User: The target is a carrier domain-containing protein from Pseudomonadota, possibly just one domain of it, and the binder is an 80-residue minibinder.

Target: MDRTQIREKAGHVLITFLAHRGHEVTLAELDNLRSVGLDSLSMAELIFEVCEAFSIDDRLIRDDQLRSITSLGTLVDAIEDALTLSATN

Starting binder: DEEDEIEREFDELEEEAKERVIDLARRRIERRKKRDDDDDDDDDADVEGVEEWLEERLRTLFRRVLKIDFEEKIEELEAQ

Computed backbone of the complex, before any changes:
Amino acid sequence: MDRTQIREKAGHVLITFLAHRGHEVTLAELDNLRSVGLDSLSMAELIFEVCEAFSIDDRLIRDDQLRSITSLGTLVDAIEDALTLSATN
Amino acid sequence: DEEDEIEREFDELEEEAKERVIDLARRRIERRKKRDDDDDDDDDADVEGVEEWLEERLRTLFRRVLKIDFEEKIEELEAQ
Repeated sequence: MDRTQIREKAGHVLITFLAHRGHEVTLAELDNLRSVGLDSLSMAELIFEVCEAFSIDDRLIRDDQLRSITSLGTLVDAIEDALTLSATN
Repeated sequence: DEEDEIEREFDELEEEAKERVIDLARRRIERRKKRDDDDDDDDDADVEGVEEWLEERLRTLFRRVLKIDFEEKIEELEAQ
């Protein structure tokens, strides 16, 4: 998958996830997930669902990367890295 | 003390998350069943084991995220 495909799929997961929680988000809000007001459990659930959607082991995402996931762009960065690690198994 | 209070908050949040974790595990198992036509047909034992494994994975991920959020809050306060 290239970055454009990853972003499209991750964006869909993210928008669907937020809609189920009553958040009707704009594209601008996807650039700052902290402004949406997700608590730690919701962030963990999001990451877990994204990993499931891409068939990624969530342990491939390091803690410093988890700290950096604050937008769709940084989420895509983490997914790209994890897919690369999975492909080299 | 502050560290003890944080650990208590982790335990409380884990308990609140239990129902959601179980729900996520069940959805993942259903997704795997739809995709895999050659499963073992042992639906009781394998399903329970996978659910427990997925629950533990989500709990571990949640603790990682919660610790990160707490550390960021501490850093914000210290930067003042």

What is the site like?

Reply: It is mostly helical. The target's Leu41, Met43, Ala44, Ile47, Phe48 and Leu66 form a hydrophobic surface beside Ser40, bordered by acidic residues and arginines. The binder meets it with two helices. All structures and binding changes here are predicted, not measured.

User: Do R27K, R57N and V65W leave binding intact?

Reply: No, they are predicted to impair it. The parent's arginines form salt bridges with target Glu49, Asp57 and Asp58, while Val65 rests on target Ser40, Met43 and Ala44. Tryptophan may be too bulky there, but the variant's placement is too uncertain to tell.

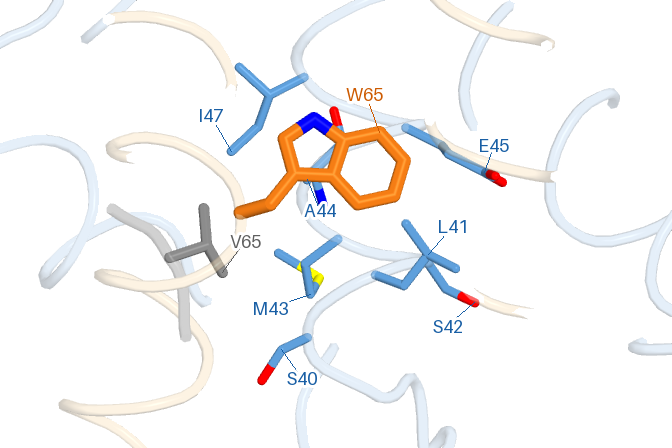
V65W on the parent's pose near target Ser40, Met43 and Ala44, with old side chains gray, new orange and target residues blue. The close-ups each come from a single predicted structure, whose polar contacts are dashed; the text goes by what most predictions agree on, which may be fewer bonds.

User: Does the R35S, I68Q variant hold on more tightly?

Reply: Seemingly not; its predicted grip stays similar, so the parent stays. Position 35 makes no lasting contact. Gln68 keeps target Asp63 but loses isoleucine's packing on Leu66 and Arg67, which appears dispensable.

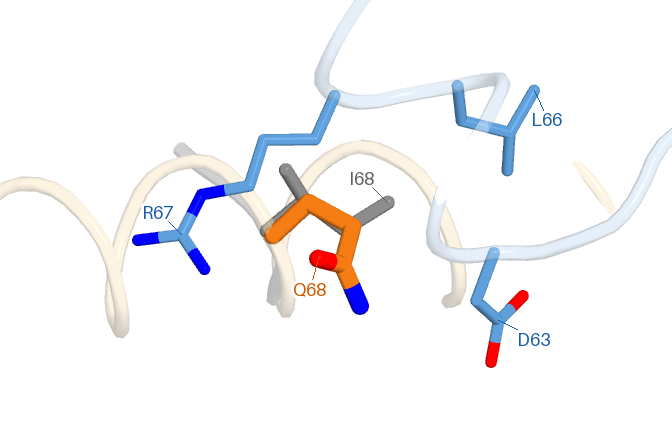
I68Q beside target Asp63, Leu66 and Arg67.

User: If L54P, L66I and I68R were made, would binding suffer?

Reply: Yes, predicted binding would suffer, and no reliable pose emerges. Proline replaces a leucine lying on target Phe48 and may disrupt the second helix. The other changes disturb residues touching target Ser40 and Arg67, so the cause is unresolved.

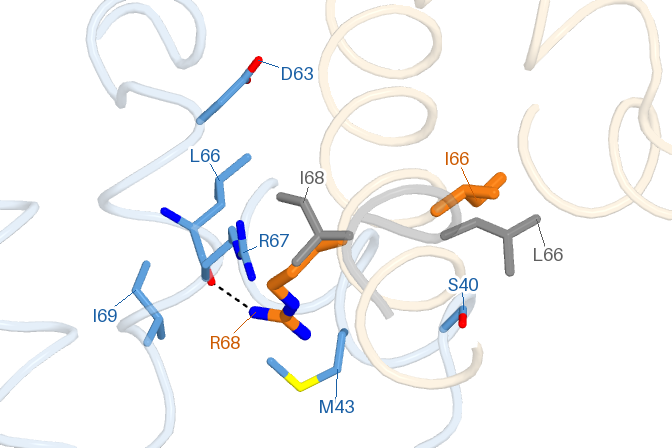
I68R and L66I near target Ser40, Asp63 and Arg67.

User: Evaluate the effect of A17V, E72N and E75D on affinity.

Reply: No discernible effect is predicted. Val17 touches target Leu41 as alanine does, and Asp75 loses a marginal contact. Asn72 trades salt bridges with target Arg34 and Arg67 for a hydrogen bond to Arg67, suggesting those bridges are not essential.

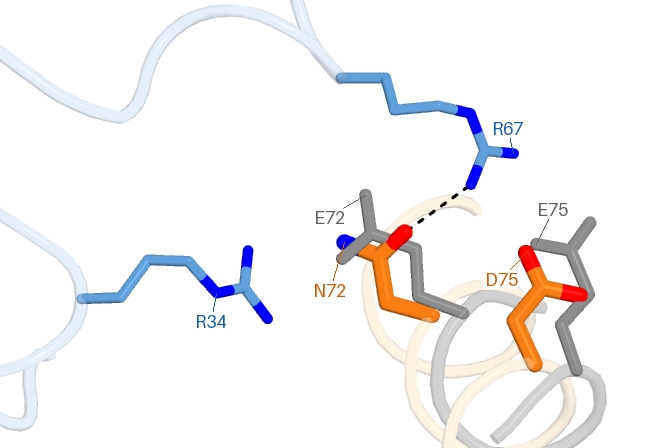
E72N and E75D with target Arg34 and Arg67.

User: Do L61I, I68L and E75L leave binding intact?

Reply: Yes, essentially untouched in the prediction. Ile61 still covers target Ala44, Ile47 and Phe48, and Leu68 still meets target Asp63 and Leu66. Leu75 makes no steady contact. Swapping leucine and isoleucine probably preserves enough hydrophobic bulk.

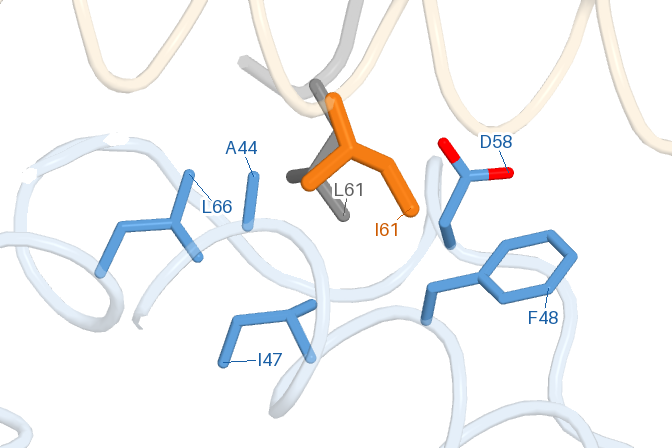
L61I among target Ala44, Ile47 and Phe48.

User: Does the D36L, L54I, V65F, E72R variant hold on more tightly?

Reply: Seemingly yes; predicted binding improves, and this becomes the parent. Phe65 keeps valine's contacts and also reaches target Ile47 and Leu66, plausibly filling the hydrophobic surface better. Arg72 gives up the salt bridges but packs against target Arg67 and hydrogen-bonds to its backbone, despite their like charges. Ile54 stays on target Phe48, and loop residue 36 has no steady partner. No single change can be credited.

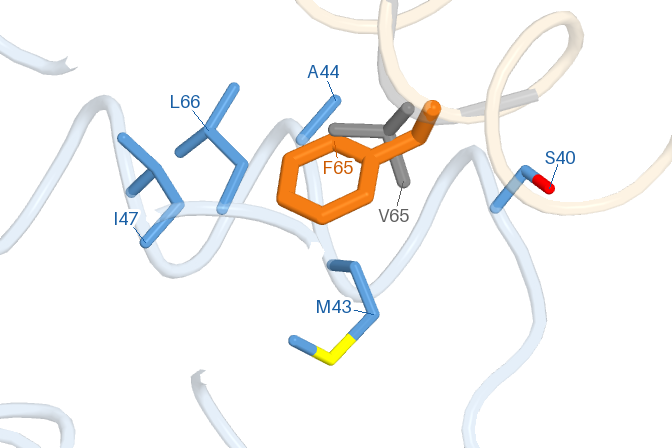
V65F among target Ser40, Met43, Ala44, Ile47 and Leu66.

User: If I54K, L61V, R64N and D69N were made, would binding suffer?

Reply: Yes, predicted binding would suffer badly, with no dependable pose. Positions 54 and 61 both cover target Phe48, which a charged lysine and a shorter valine may do poorly. The parent's Arg64 salt bridge to target Asp63 also goes, and its hydrogen-bond partner for target Ser40 changes.

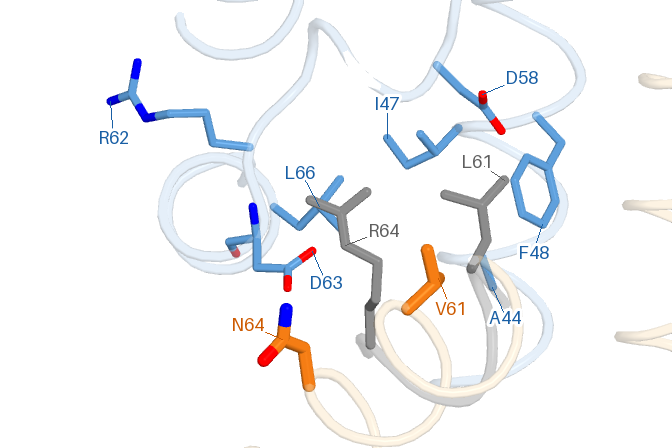
R64N and L61V near target Ile47, Phe48 and Asp63.

User: Evaluate V21I, R28Y, R64V and F65L.

Reply: Predicted affinity is about the same, so the parent stays. Ile21 packs more fully on target Leu41, and Tyr28 exchanges a salt bridge with target Glu49 for contact with Phe48. Val64 loses arginine's polar bonds, and Leu65 falls short of target Ile47 and Leu66. Gains and losses may cancel.

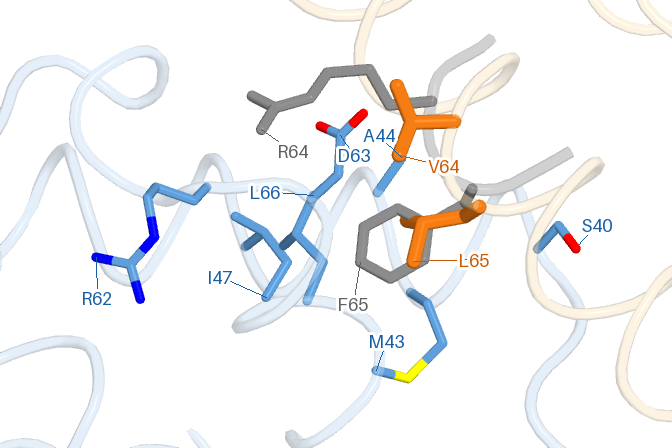
F65L and R64V near target Met43, Ile47 and Asp63.

User: Do L61K, F65Y and D69E leave binding intact?

Reply: No, they are predicted to impair it severely. A charge and a hydroxyl enter positions that cover target Ala44 and Ile47, where burying polar groups is probably costly. Glu69 also lengthens target Ser40's partner. Without a trustworthy pose, this remains inference.

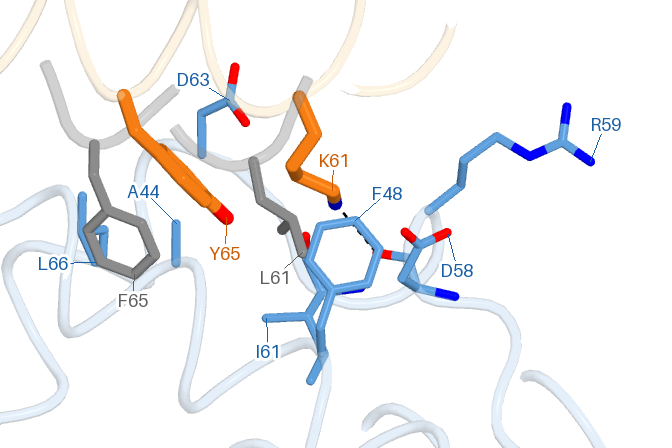
F65Y and L61K near target Ala44, Phe48 and Leu66.

User: Does the F10V, L24I, R28L variant hold on more tightly?

Reply: Seemingly yes, by a large predicted margin, making it the new parent. Arg28 pairs with target Glu49 but sits near the like-charged target Arg21; leucine instead packs on target Phe48 and Glu49. Ile24 adds target Glu45 to its Leu41 contact, and binder Arg27 gains a salt bridge to Glu45. Position 10 stays off the interface. Closer packing along the first helix may explain the combined gain.

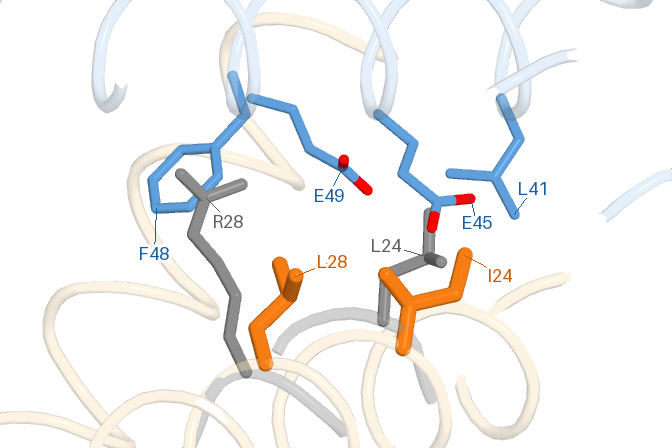
R28L and L24I by target Leu41, Glu45, Phe48 and Glu49, with the old binder laid onto the new pose.

User: If R20V, D69N and R72Y were made, would binding suffer?

Reply: Yes, it would be expected to suffer. Val20 keeps target Leu41 but loses arginine's salt bridge to Asp39, and binder Arg27 loses its bridge too. Asn69 still hydrogen-bonds to target Ser40, and Tyr72 engages target Arg34 and Arg67, so the lost charge pairs are the likelier cause.

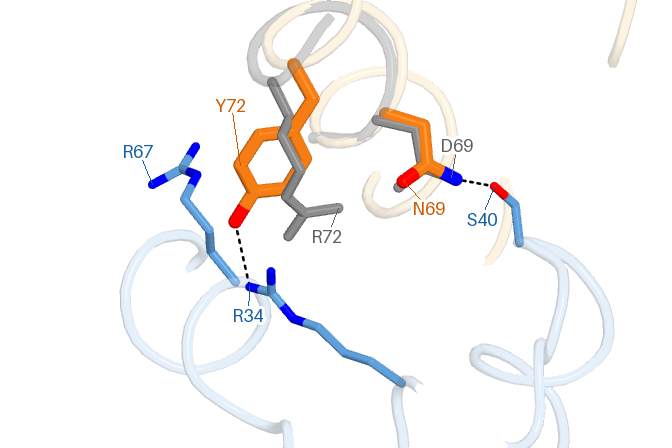
R72Y and D69N with target Arg34, Ser40 and Arg67.

User: Evaluate A17G and F70K.

Reply: Predicted affinity increases, and both are carried forward. Gly17 only grazes target Leu41, position 70 has no steady target contact before or after, and binder Arg72 regains packing on target Arg67. These contacts do not really explain the gain.

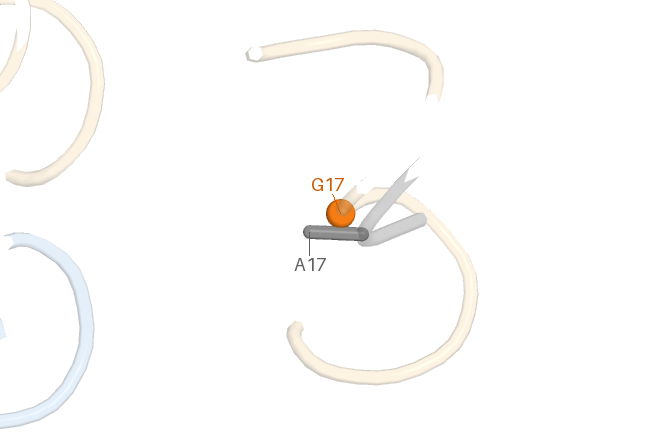
A17G, with no target residue close enough to be drawn.

User: Do R20H, R64T, F65I and L66A leave binding intact?

Reply: No, they impair predicted binding. His20 and Thr64 lose the salt bridges to target Asp39 and Asp63. Ile65 misses target Ile47 and Leu66, and Ala66 hardly reaches target Ser40. Similar losses at 64 and 65 are tolerated alongside V21I and R28Y, so the combination probably matters.

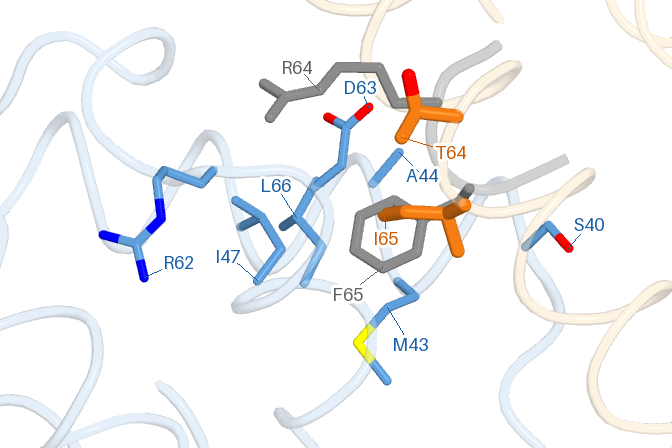
F65I and R64T near target Ile47, Asp63 and Leu66.

User: Does the R57A, F62N, L66G, R72N variant hold on more tightly?

Reply: Seemingly not; its predicted grip loosens greatly, and its placement is uncertain. The changes remove Arg57's bridge to target Asp58, the packing of Phe62 and binder Leu66 around target Ser40, and Arg72's side chain against target Arg67. Plausibly too much support disappears at once.

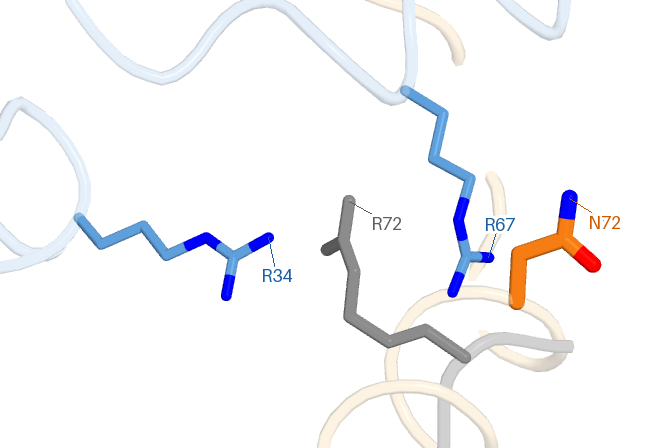
R72N by target Arg34 and Arg67, with the variant laid onto the parent's pose.

User: If R64E, F65I, L66T and R72E were made, would binding suffer?

Reply: Yes, heavily, according to the prediction. Glu64 faces target Asp63 with a like charge, probably turning attraction into repulsion, and loses arginine's hydrogen bonds to the target backbone. Ile65 and Thr66 cover less surface. Glu72's salt bridge to target Arg34 does not compensate.

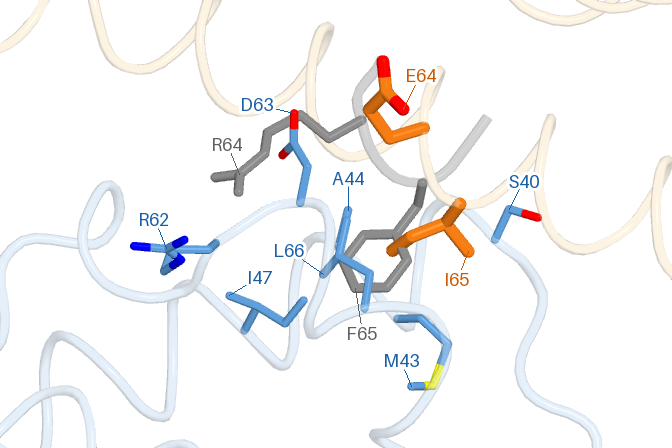
F65I and R64E near target Met43, Ile47 and Asp63.

User: Evaluate R20L, R57Y, F62M and R72D.

Reply: Predicted affinity decreases sharply. Leu20 leaves target Asp39 and Leu41 for Glu45, Tyr57 replaces the salt bridge to target Asp58 with hydrogen bonds, and Met62 loses target Ser40. Binder Val21 and Ile24 also come off Leu41. Asp72 pairs with target Arg34 and Arg67, but that apparently cannot offset these losses.

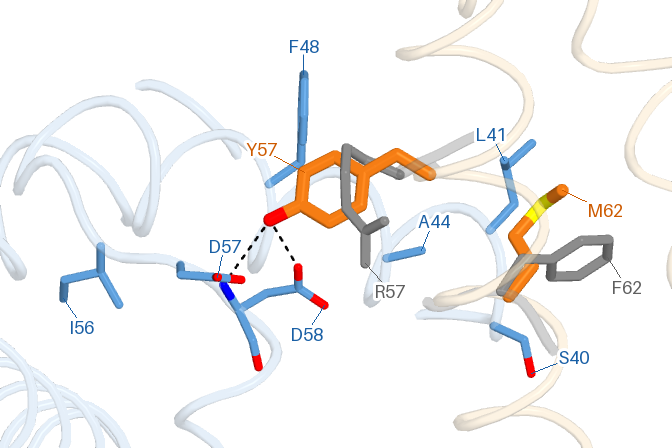
R57Y and F62M near target Leu41, Phe48 and Asp58.

User: Do L28H, R57K, L61S and L66R leave binding intact?

Reply: No, a large loss is predicted. Ser61 retains only target Ala44, giving up Ile47, Phe48 and Asp58. Lys57 keeps the Asp58 salt bridge but leaves Phe48, His28 offers that ring a more polar partner, and Arg66 scarcely touches target Ser40. Poorer hydrophobic cover is the likely reason.

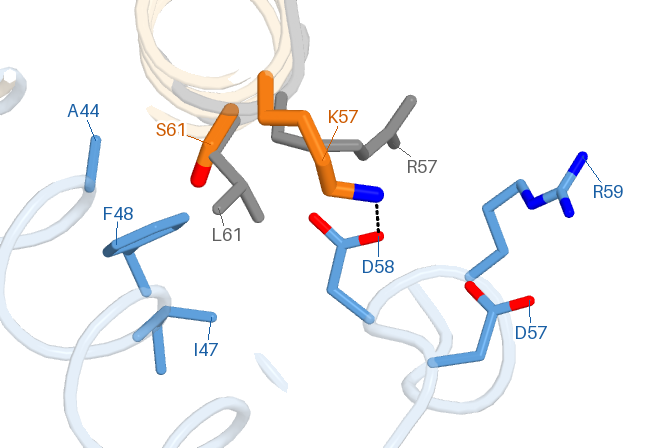
R57K and L61S near target Ala44, Ile47, Phe48 and Asp58.

User: Does the R20I, W53G, L58A, F62Y variant hold on more tightly?

Reply: Seemingly not; the predicted grip is far looser. Gly53 loses tryptophan's contact with target Phe48, and Ala58 offers that ring less bulk. Ile20 cannot pair with target Asp39, and Tyr62 keeps target Leu41 but loses Ser40. Thinner packing and the missing charge may both contribute.

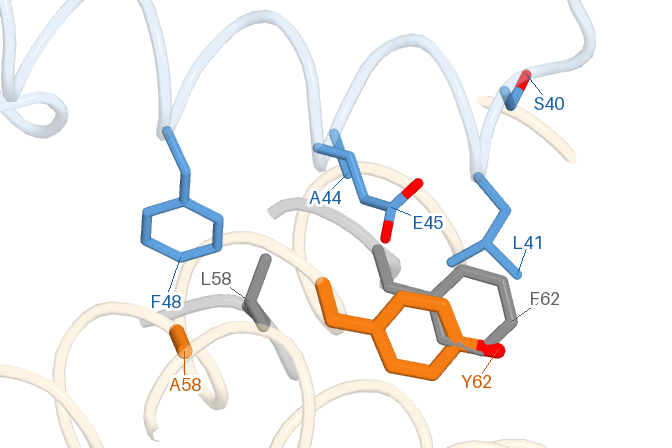
F62Y and L58A near target Ser40, Leu41 and Phe48.

User: Which design comes out best overall?

Reply: The one carrying F10V, A17G, L24I, R28L, D36L, L54I, V65F, F70K and E72R. Its modelled interface is confident, and its predicted binding is far better than the starting binder's.

Final binder: DEEDEIEREVDELEEEGKERVIDIARRLIERRKKRLDDDDDDDDADVEGVEEWIEERLRTLFRRFLKIDKERKIEELEAQ

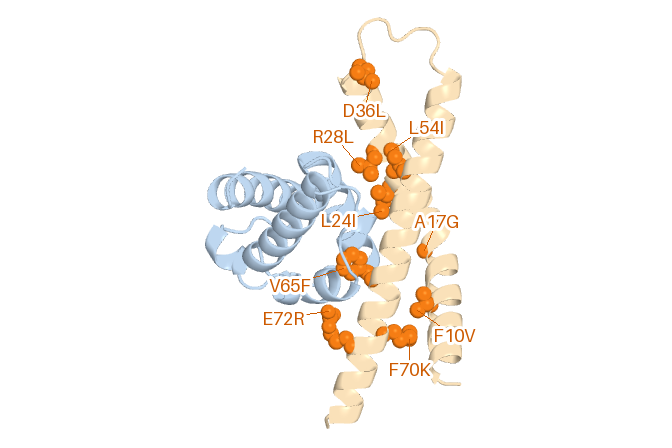
The final complex, target pale blue and binder pale orange, with side chains that differ from the start as orange spheres.

User: What does this target want from a binder?

Reply: The predictions favor a hydrophobic center with charged edges, though the changes come in groups, so individual roles are inferred. Binder Leu28, Trp53, Ile54 and Leu58 surround target Phe48, while Val21, Ile24 and Phe62 cover target Leu41. Position 61 suits leucine or isoleucine, and 65 suits phenylalanine, which reaches target Ile47 and Leu66.

At the edges, they favor arginines at binder positions 20, 27, 57 and 64, facing target Asp39, Glu45, Asp58 and Asp63, with Asp69 bonding to target Ser40. Binder position 68 seems tolerant, and 72 need not be acidic despite the nearby target arginines.

They disfavor designs with small or polar residues at 61, lysine or proline at 54, tryptophan or tyrosine at 65, an acid at 64, or less bulk around target Phe48.